# A helical minibinder, one side chain at a time

Our starting design was a 94-residue minibinder, modelled with its second and third helices lying against a phosphate ABC transporter substrate-binding protein from Burkholderiales. Every structure and binding effect described here was computed, not measured.

Target sequence: MRTLLGFIFGVLLCGSAWAGDDIVVIAHPGITRLDLPTLQRLYTGRAVEVGGAPAEVVNAPPGTPSRQRFLSQVVQLDDGRYVAYWTVRRHVGRGVPPRELKTAAEIIAFVQATPGAIGYIPASELKPGLNVVLRP

Starting design: SEEERRDRRLKRQLRAVRRDFERGYEGQHRLLVRYADTDPEGAELLNMLNLMVLFIQTVAASSGQDLADDLEDLKEFYRDFKEFYKALEDEVLQ

Co-folded model of the target and the binder:
């Protein structure tokens, strides 16, 4: 028999975890604010530059909550369709998917070190000094 | 407008590809599932069949130049699938 305290705690914890799932899009310093169409084209390989300079976008791994939110909110594809899109493009010789970096810390380090780099992280991982280019 | 006419033409081409794919789907799926556990080529073709389902949905949501590009990729991928499927079908049905 589950206690009333266990039920109440379960409900409250779910609400708190949900509130921390928002994402932000960050980029190497010097890249200005980006919009949804630009990010959609970059993450699908239809664009490879921002402001006339090469851009390099990165993903979190499949199954990561920030990836699920970014793909649905910005790219407007679920993960299955996004993977299918890139698998077909790779098959026909039209490029390779953005590389995957396992953690928000790795994405931050890459973006700060690499000219033209763009990535996304949970808003809870945001640090002072990061160049936020979109809050979807 | 010219863009709207182009999109309608491309969507007609997409529907033709979709109809051809849907017409063959059940038979192809049945054969490939039978061989997927024991034949790596069958497993790969089953994977391509499943990707066709998802990619057609993605292309259907496209417009403009993206639709044109995605449709070309879909046609090439589907052509390769049909060629490989026919080779497998001929081998196992002889």
């Amino acid at each position: 028999m589950r206690t009333l305290l266990g039920f109440i705690f379960g409900v409250l914890l779910c609400g708190s975890a949900w509130a921390g799932d928002d994402i932000v899009v960050i980029a190497h310093p010097g890249i200005t604010r980006l919009d949804l169409p630009t990010l959609q084209r970059l993450y699908t390989g239809r664009a490879v530059e921002v402001g006339g300079a090469p851009a390099e976008v990165v993903n979190a791994p499949p199954g990561t909550p920030s990836r699920q939110r970014f793909l649905s909110q910005v790219v407007q594809l679920d993960d299955g369709r996004y993977v299918a899109y890139w698998t077909v493009r790779r098959h026909v010789g039209r490029g390779v998917p953005p590389r995957e970096l396992k953690t928000a810390a790795e994405i931050i380090a890459f973006v700060q070190a690499t000219p033209g780099a763009i990535g996304y992280i949970p808003a809870s991982e945001l640090k002072p000094g990061l160049n936020v280019v979109l809050r979807p | 407008s010219e863009e709207e006419r182009r999109d309608r033409r491309l969507k007609r081409q997409l529907r033709a590809v979709r109809r051809d794919f849907e017409r063959g789907y059940e038979g192809q799926h049945r054969l490939l599932v039978r061989y997927a556990d024991t034949d790596p080529e069958g497993a790969e073709l089953l994977n391509m069949l499943n990707l066709m389902v998802l990619f057609i949905q993605t292309v259907a949501a496209s417009s403009g130049q993206d639709l044109a590009d995605d449709l070309e990729d879909l046609k090439e991928f589907y052509r390769d699938f049909k060629e490989f499927y026919k080779a497998l079908e001929d081998e196992v049905l002889q």

From the binder's second helix, Leu51, Leu54 and Phe55 covered a helical patch formed by target Ala84, Tyr85, Thr87 and Val88, while binder Gln57 hydrogen-bonded to target Arg81. From the third helix, Asp66, Asp70 and Asp73 paired with target arginines, and binder Glu76, Phe77 and Asp80 met the surface around target Val88, His91 and Val92.

## 1. Phe77His

Phe77His was predicted to bind far worse than the starting design, our first running best. The phenylalanine had rested against target Val88 and His91, but with histidine the binder could not be placed reliably. A smaller, more polar ring was probably a poor cover for that surface.

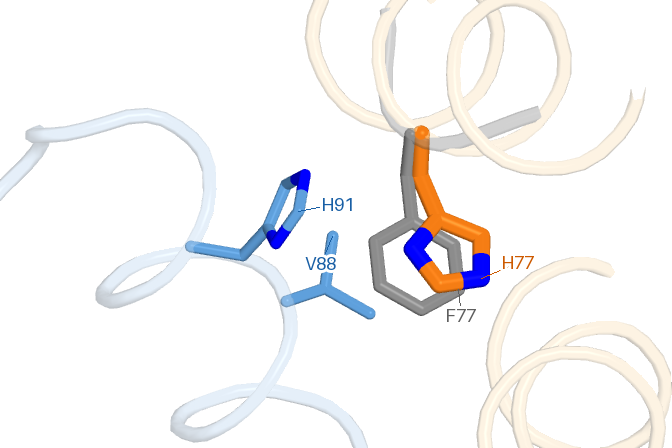
Phe77His laid onto the earlier pose, with the old side chain gray, the new one orange, and target Val88 and His91 blue. Each close-up shows one of several predicted models, with close polar atoms joined by dashes; the text follows the consensus of the predictions, so the two can differ.

## 2. Asp70Trp

With Asp70Trp, predicted binding was greatly reduced. The aspartate had formed a salt bridge with Arg46, in a target loop, and the variant's position was uncertain. Lost charge, added bulk or both could have been responsible.

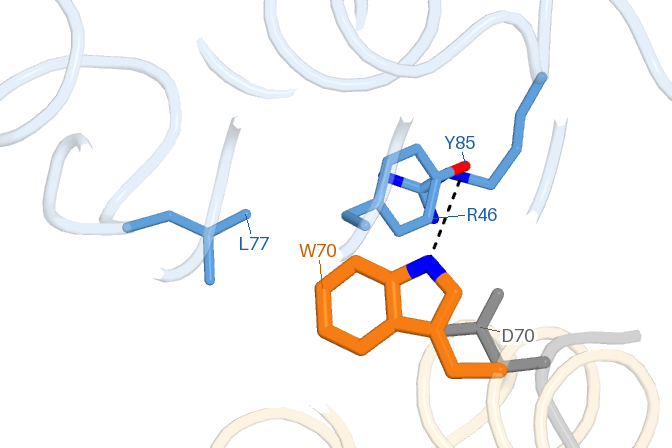
Asp70Trp beside target Arg46, Leu77 and Tyr85.

## 3. Asp73Gln

The Asp73Gln variant was predicted to bind more weakly. Binder Asp73 had made salt bridges to target Arg89 and Arg94 while lying against Val92. No dependable arrangement emerged for the variant, but a neutral amide would be expected to attract those arginines less than a carboxylate.

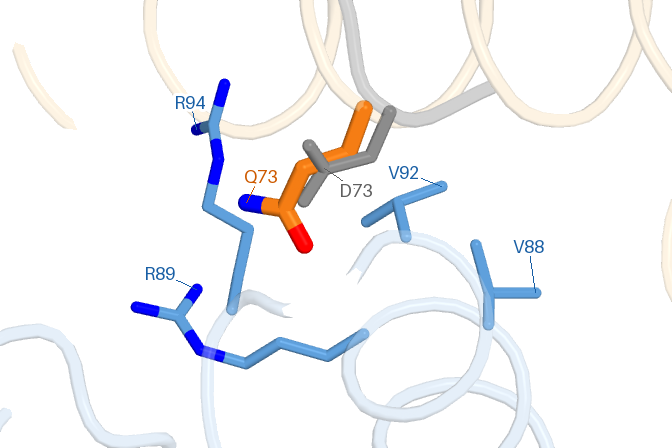
Asp73Gln with target Val88, Arg89, Val92 and Arg94.

## 4. Leu54Tyr

Leu54Tyr was predicted to destabilize the complex. Leucine had sat against target Ala84, and tyrosine left the binding geometry unresolved. Its longer, rigid, hydroxyl-tipped side chain may have fitted poorly so near the target helix.

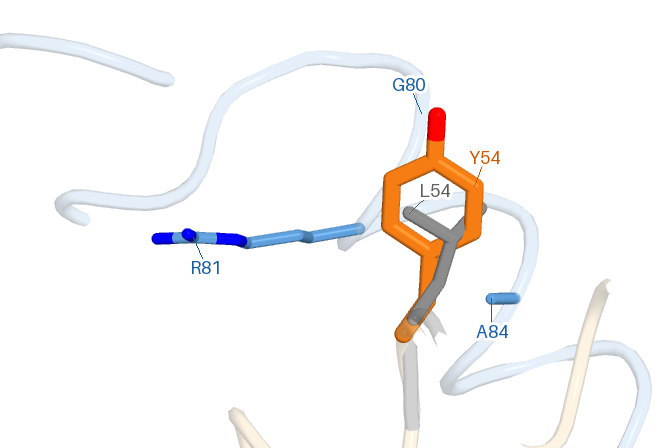
Leu54Tyr near target Gly80, Arg81 and Ala84.

## 5. Phe84Arg

Phe84Arg was predicted to bind far more tightly, and it became the running best. This third-helix phenylalanine had made no consistent contact with the target. Arginine only grazed target His91, although binder Met48 now also settled against that histidine. A polar residue may have suited the edge of the interface better, but these modest contacts did not explain so large a gain.

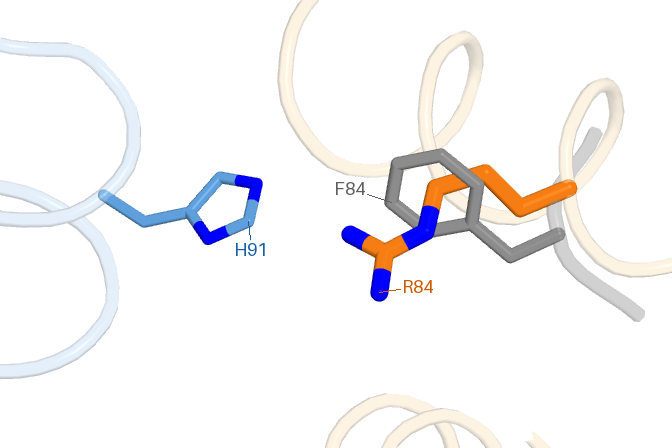
Phe84Arg and target His91.

## 6. Asp70Gln

Added to the design carrying Arg84, Asp70Gln reduced predicted binding. The salt bridge to target Arg46 gave way to contact with target Tyr85. Binder Asp66 also lost its salt bridge to target Arg41 and its packing against Arg46, suggesting that the charge at position 70 helped hold its neighbor in place.

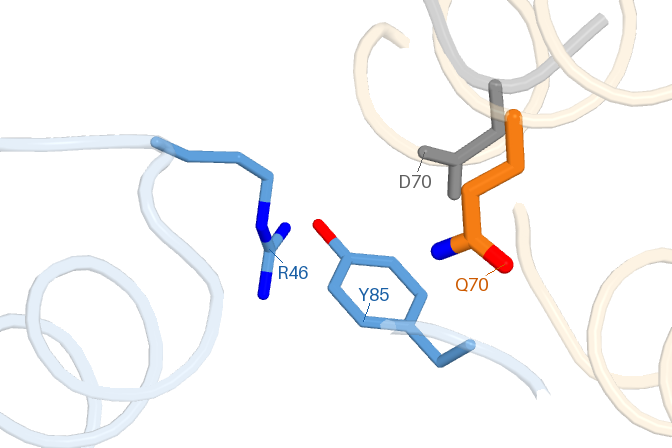
Asp70Gln with target Arg46 and Tyr85.

## 7. Asp70Trp

Asp70Trp, this time alongside Arg84, was predicted to bind far worse than the running best. Tryptophan lay against target Arg46 and Tyr85 but could not keep the aspartate's salt bridge. Binder Asp66 also lost its pairing with target Arg41, and binder Thr58 its contact with target Leu77. Extra surface apparently could not replace the charge.

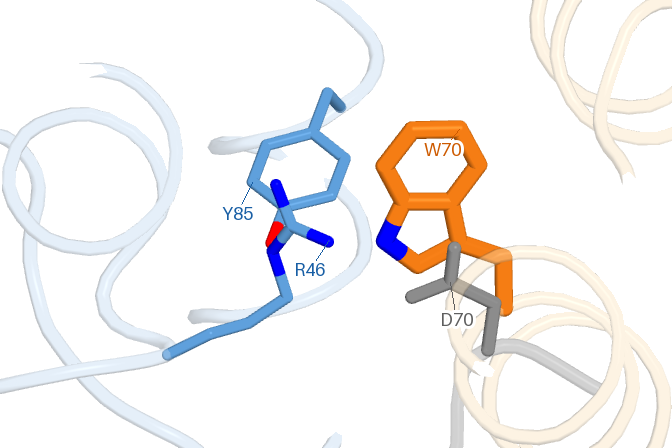
Asp70Trp with target Arg46 and Tyr85.

## 8. Phe55Lys

Predicted binding was sharply reduced by Phe55Lys. The phenyl ring had spanned target Tyr85 and Val88, whereas lysine reached only the valine, and binder Thr58 came away from target Leu77. The likely cost was trading broad aromatic packing for a charge on a largely nonpolar patch.

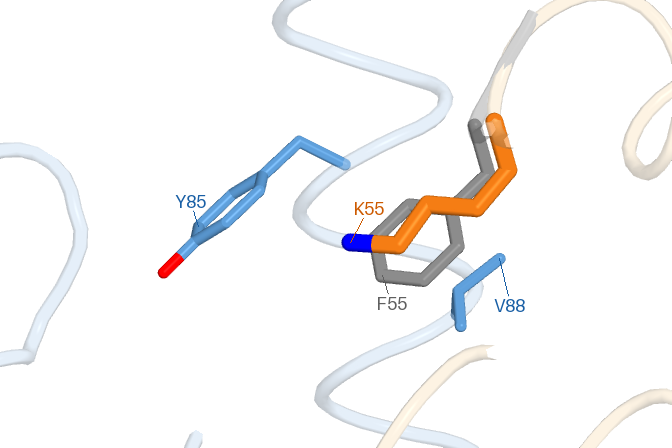
Phe55Lys facing target Tyr85 and Val88.

## 9. Leu54Asn

Leu54Asn was predicted to bind worse. In the running best, leucine nestled against target Arg81 and Ala84. Asparagine merely brushed these and Gly80, and the contact between binder Thr58 and target Leu77 disappeared. Together with the tyrosine variant, this suggested a preference for a medium-sized nonpolar side chain.

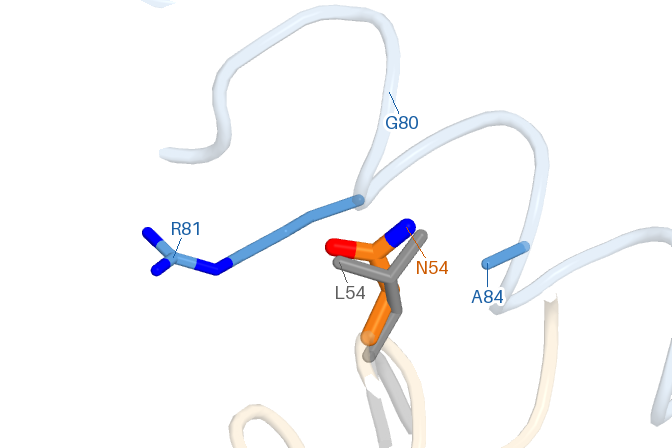
Leu54Asn near target Gly80, Arg81 and Ala84.

## 10. Gln57Met

Gln57Met was predicted to destabilize the complex severely. Glutamine had hydrogen-bonded to target Arg81, and the variant yielded no trustworthy placement. Methionine is similar in length but lacks the amide, so the polar tip was probably what mattered.

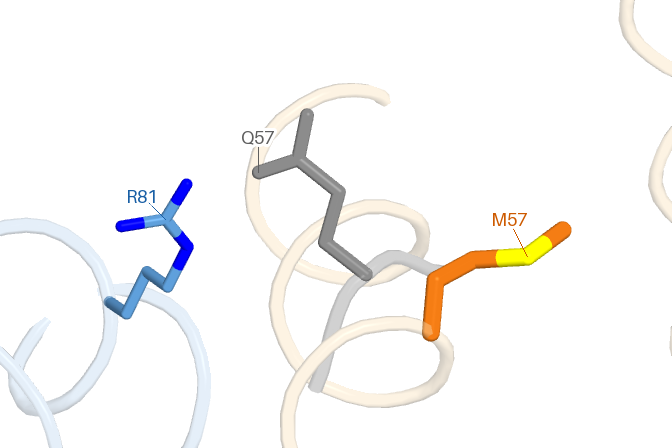
Gln57Met laid onto the earlier pose, beside target Arg81.

## 11. Phe77Gly

The Phe77Gly variant was predicted to bind far more weakly. Glycine removed the whole side chain that had covered target Val88 and His91, and where the binder sat became unclear. Its flexible backbone may also have loosened the third helix.

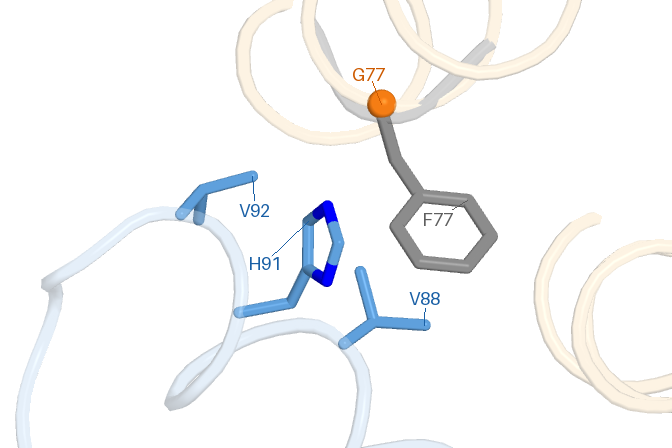
Phe77Gly laid onto the earlier pose, with target Val88, His91 and Val92.

## 12. Glu76Ile

Glu76Ile left predicted binding essentially unchanged and was not carried forward. Isoleucine preserved the glutamate's contact with target Val92 but gave up its salt bridge to target Arg94. Either that bridge contributed little, or better nonpolar contact made up for it.

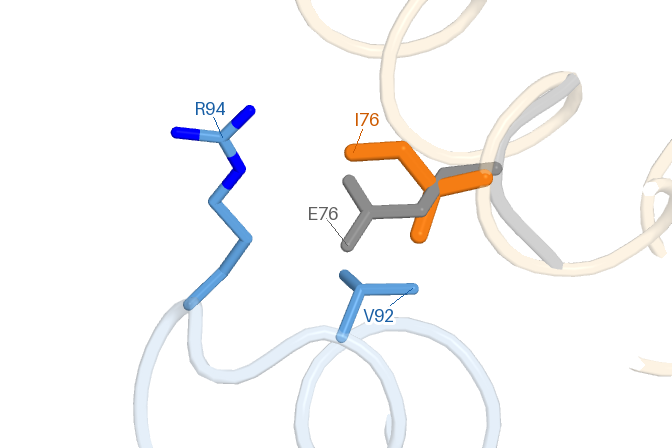
Glu76Ile beside target Val92 and Arg94.

## 13. Asn47Gly

With Asn47Gly, the design was predicted to bind worse. Neither residue engaged the target consistently, so the contacts offered no explanation. Glycine might have made the binder's second helix less stable.

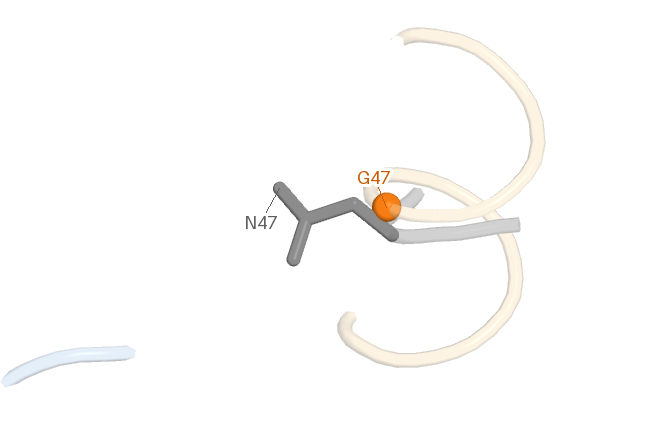
Asn47Gly, with no target residue near enough to be drawn.

## 14. Phe77Asn

Phe77Asn greatly reduced predicted binding. Where phenylalanine had pressed against target Val88 and His91, asparagine only skimmed His91 and Val92. Like histidine and glycine, it seemed to supply too little nonpolar surface.

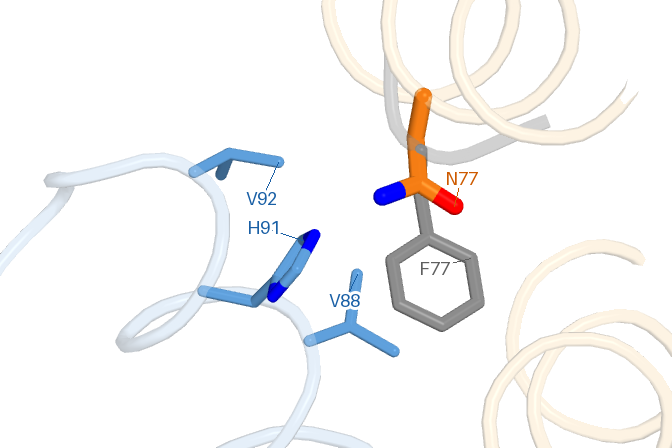
Phe77Asn with target Val88, His91 and Val92.

## 15. Leu51Ala

Leu51Ala improved predicted binding and joined Arg84 in the running best. Alanine retained the leucine's contacts with target Ala84 and Thr87, while binder Leu54 gained contact with target Gly80, and binder Phe77 with target Thr87. The smaller side chain may have let the helices sit closer.

The gain came despite losses elsewhere. Binder Thr58 left target Leu77, and the salt bridges from binder Asp73 to target Arg89 and from binder Glu76 to target Arg94 disappeared.

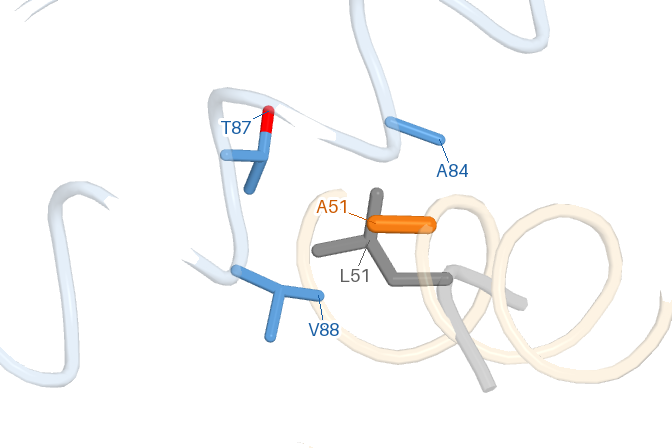
Leu51Ala facing target Ala84, Thr87 and Val88.

## 16. Phe77Met

Phe77Met was predicted to bind about as well as the running best, which kept its phenylalanine. Both side chains lay against target Thr87, Val88 and His91. At least with Ala51 present, this position appeared to need hydrophobic bulk, with or without a ring.

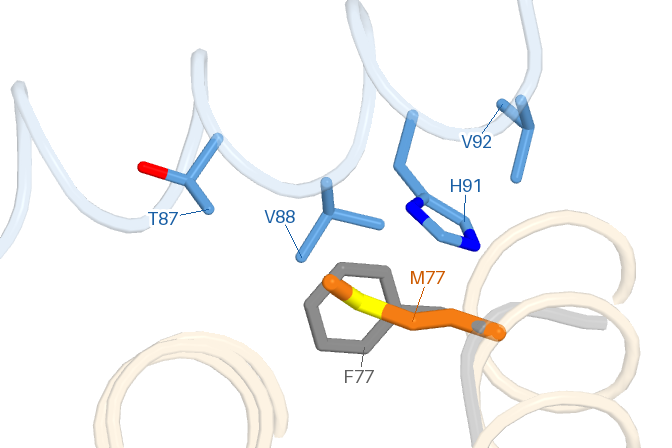
Phe77Met with target Thr87, Val88, His91 and Val92.

## The final design and what the target wanted

The best design overall carried Leu51Ala/Phe84Arg. It had a confidently modelled interface and was predicted to bind far better than the start.

Final design: SEEERRDRRLKRQLRAVRRDFERGYEGQHRLLVRYADTDPEGAELLNMLNAMVLFIQTVAASSGQDLADDLEDLKEFYRDFKERYKALEDEVLQ

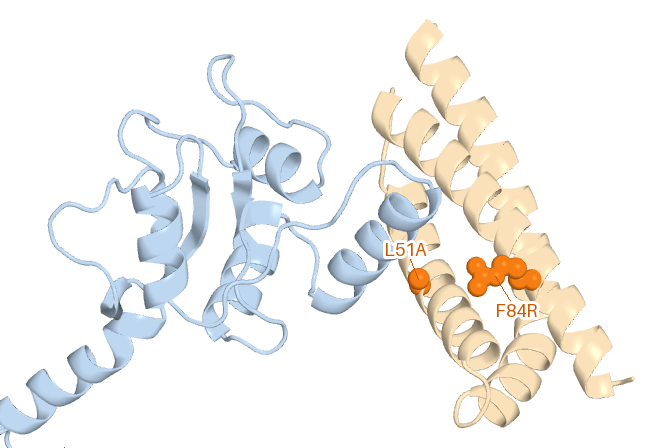
The whole final complex, with the target pale blue, the binder pale orange, and the Leu51Ala/Phe84Arg side chains as orange spheres.

The predictions favored a close nonpolar fit along the target helix from Gly80 to Val92. On the binder, that meant a small alanine at 51, a medium-sized leucine at 54, phenylalanine at 55, and phenylalanine or methionine at 77. At the edge near target His91, they strongly preferred arginine to phenylalanine at binder position 84, for reasons that remained uncertain.

Around that center, the predictions favored polar partners for the target's arginines: binder Gln57 for Arg81, Asp70 for Arg46, and Asp73 for Arg94. Binder Asp66, Glu72 and Asp80 also made polar contacts in the final model but were never varied, while position 76 tolerated isoleucine.

The changes to avoid, by these predictions, were polar or tiny residues at binder position 77, lysine at 55, a bulkier or more polar residue at 54, glycine in the helix at 47, and loss of the amide at 57 or the negative charges at 70 and 73.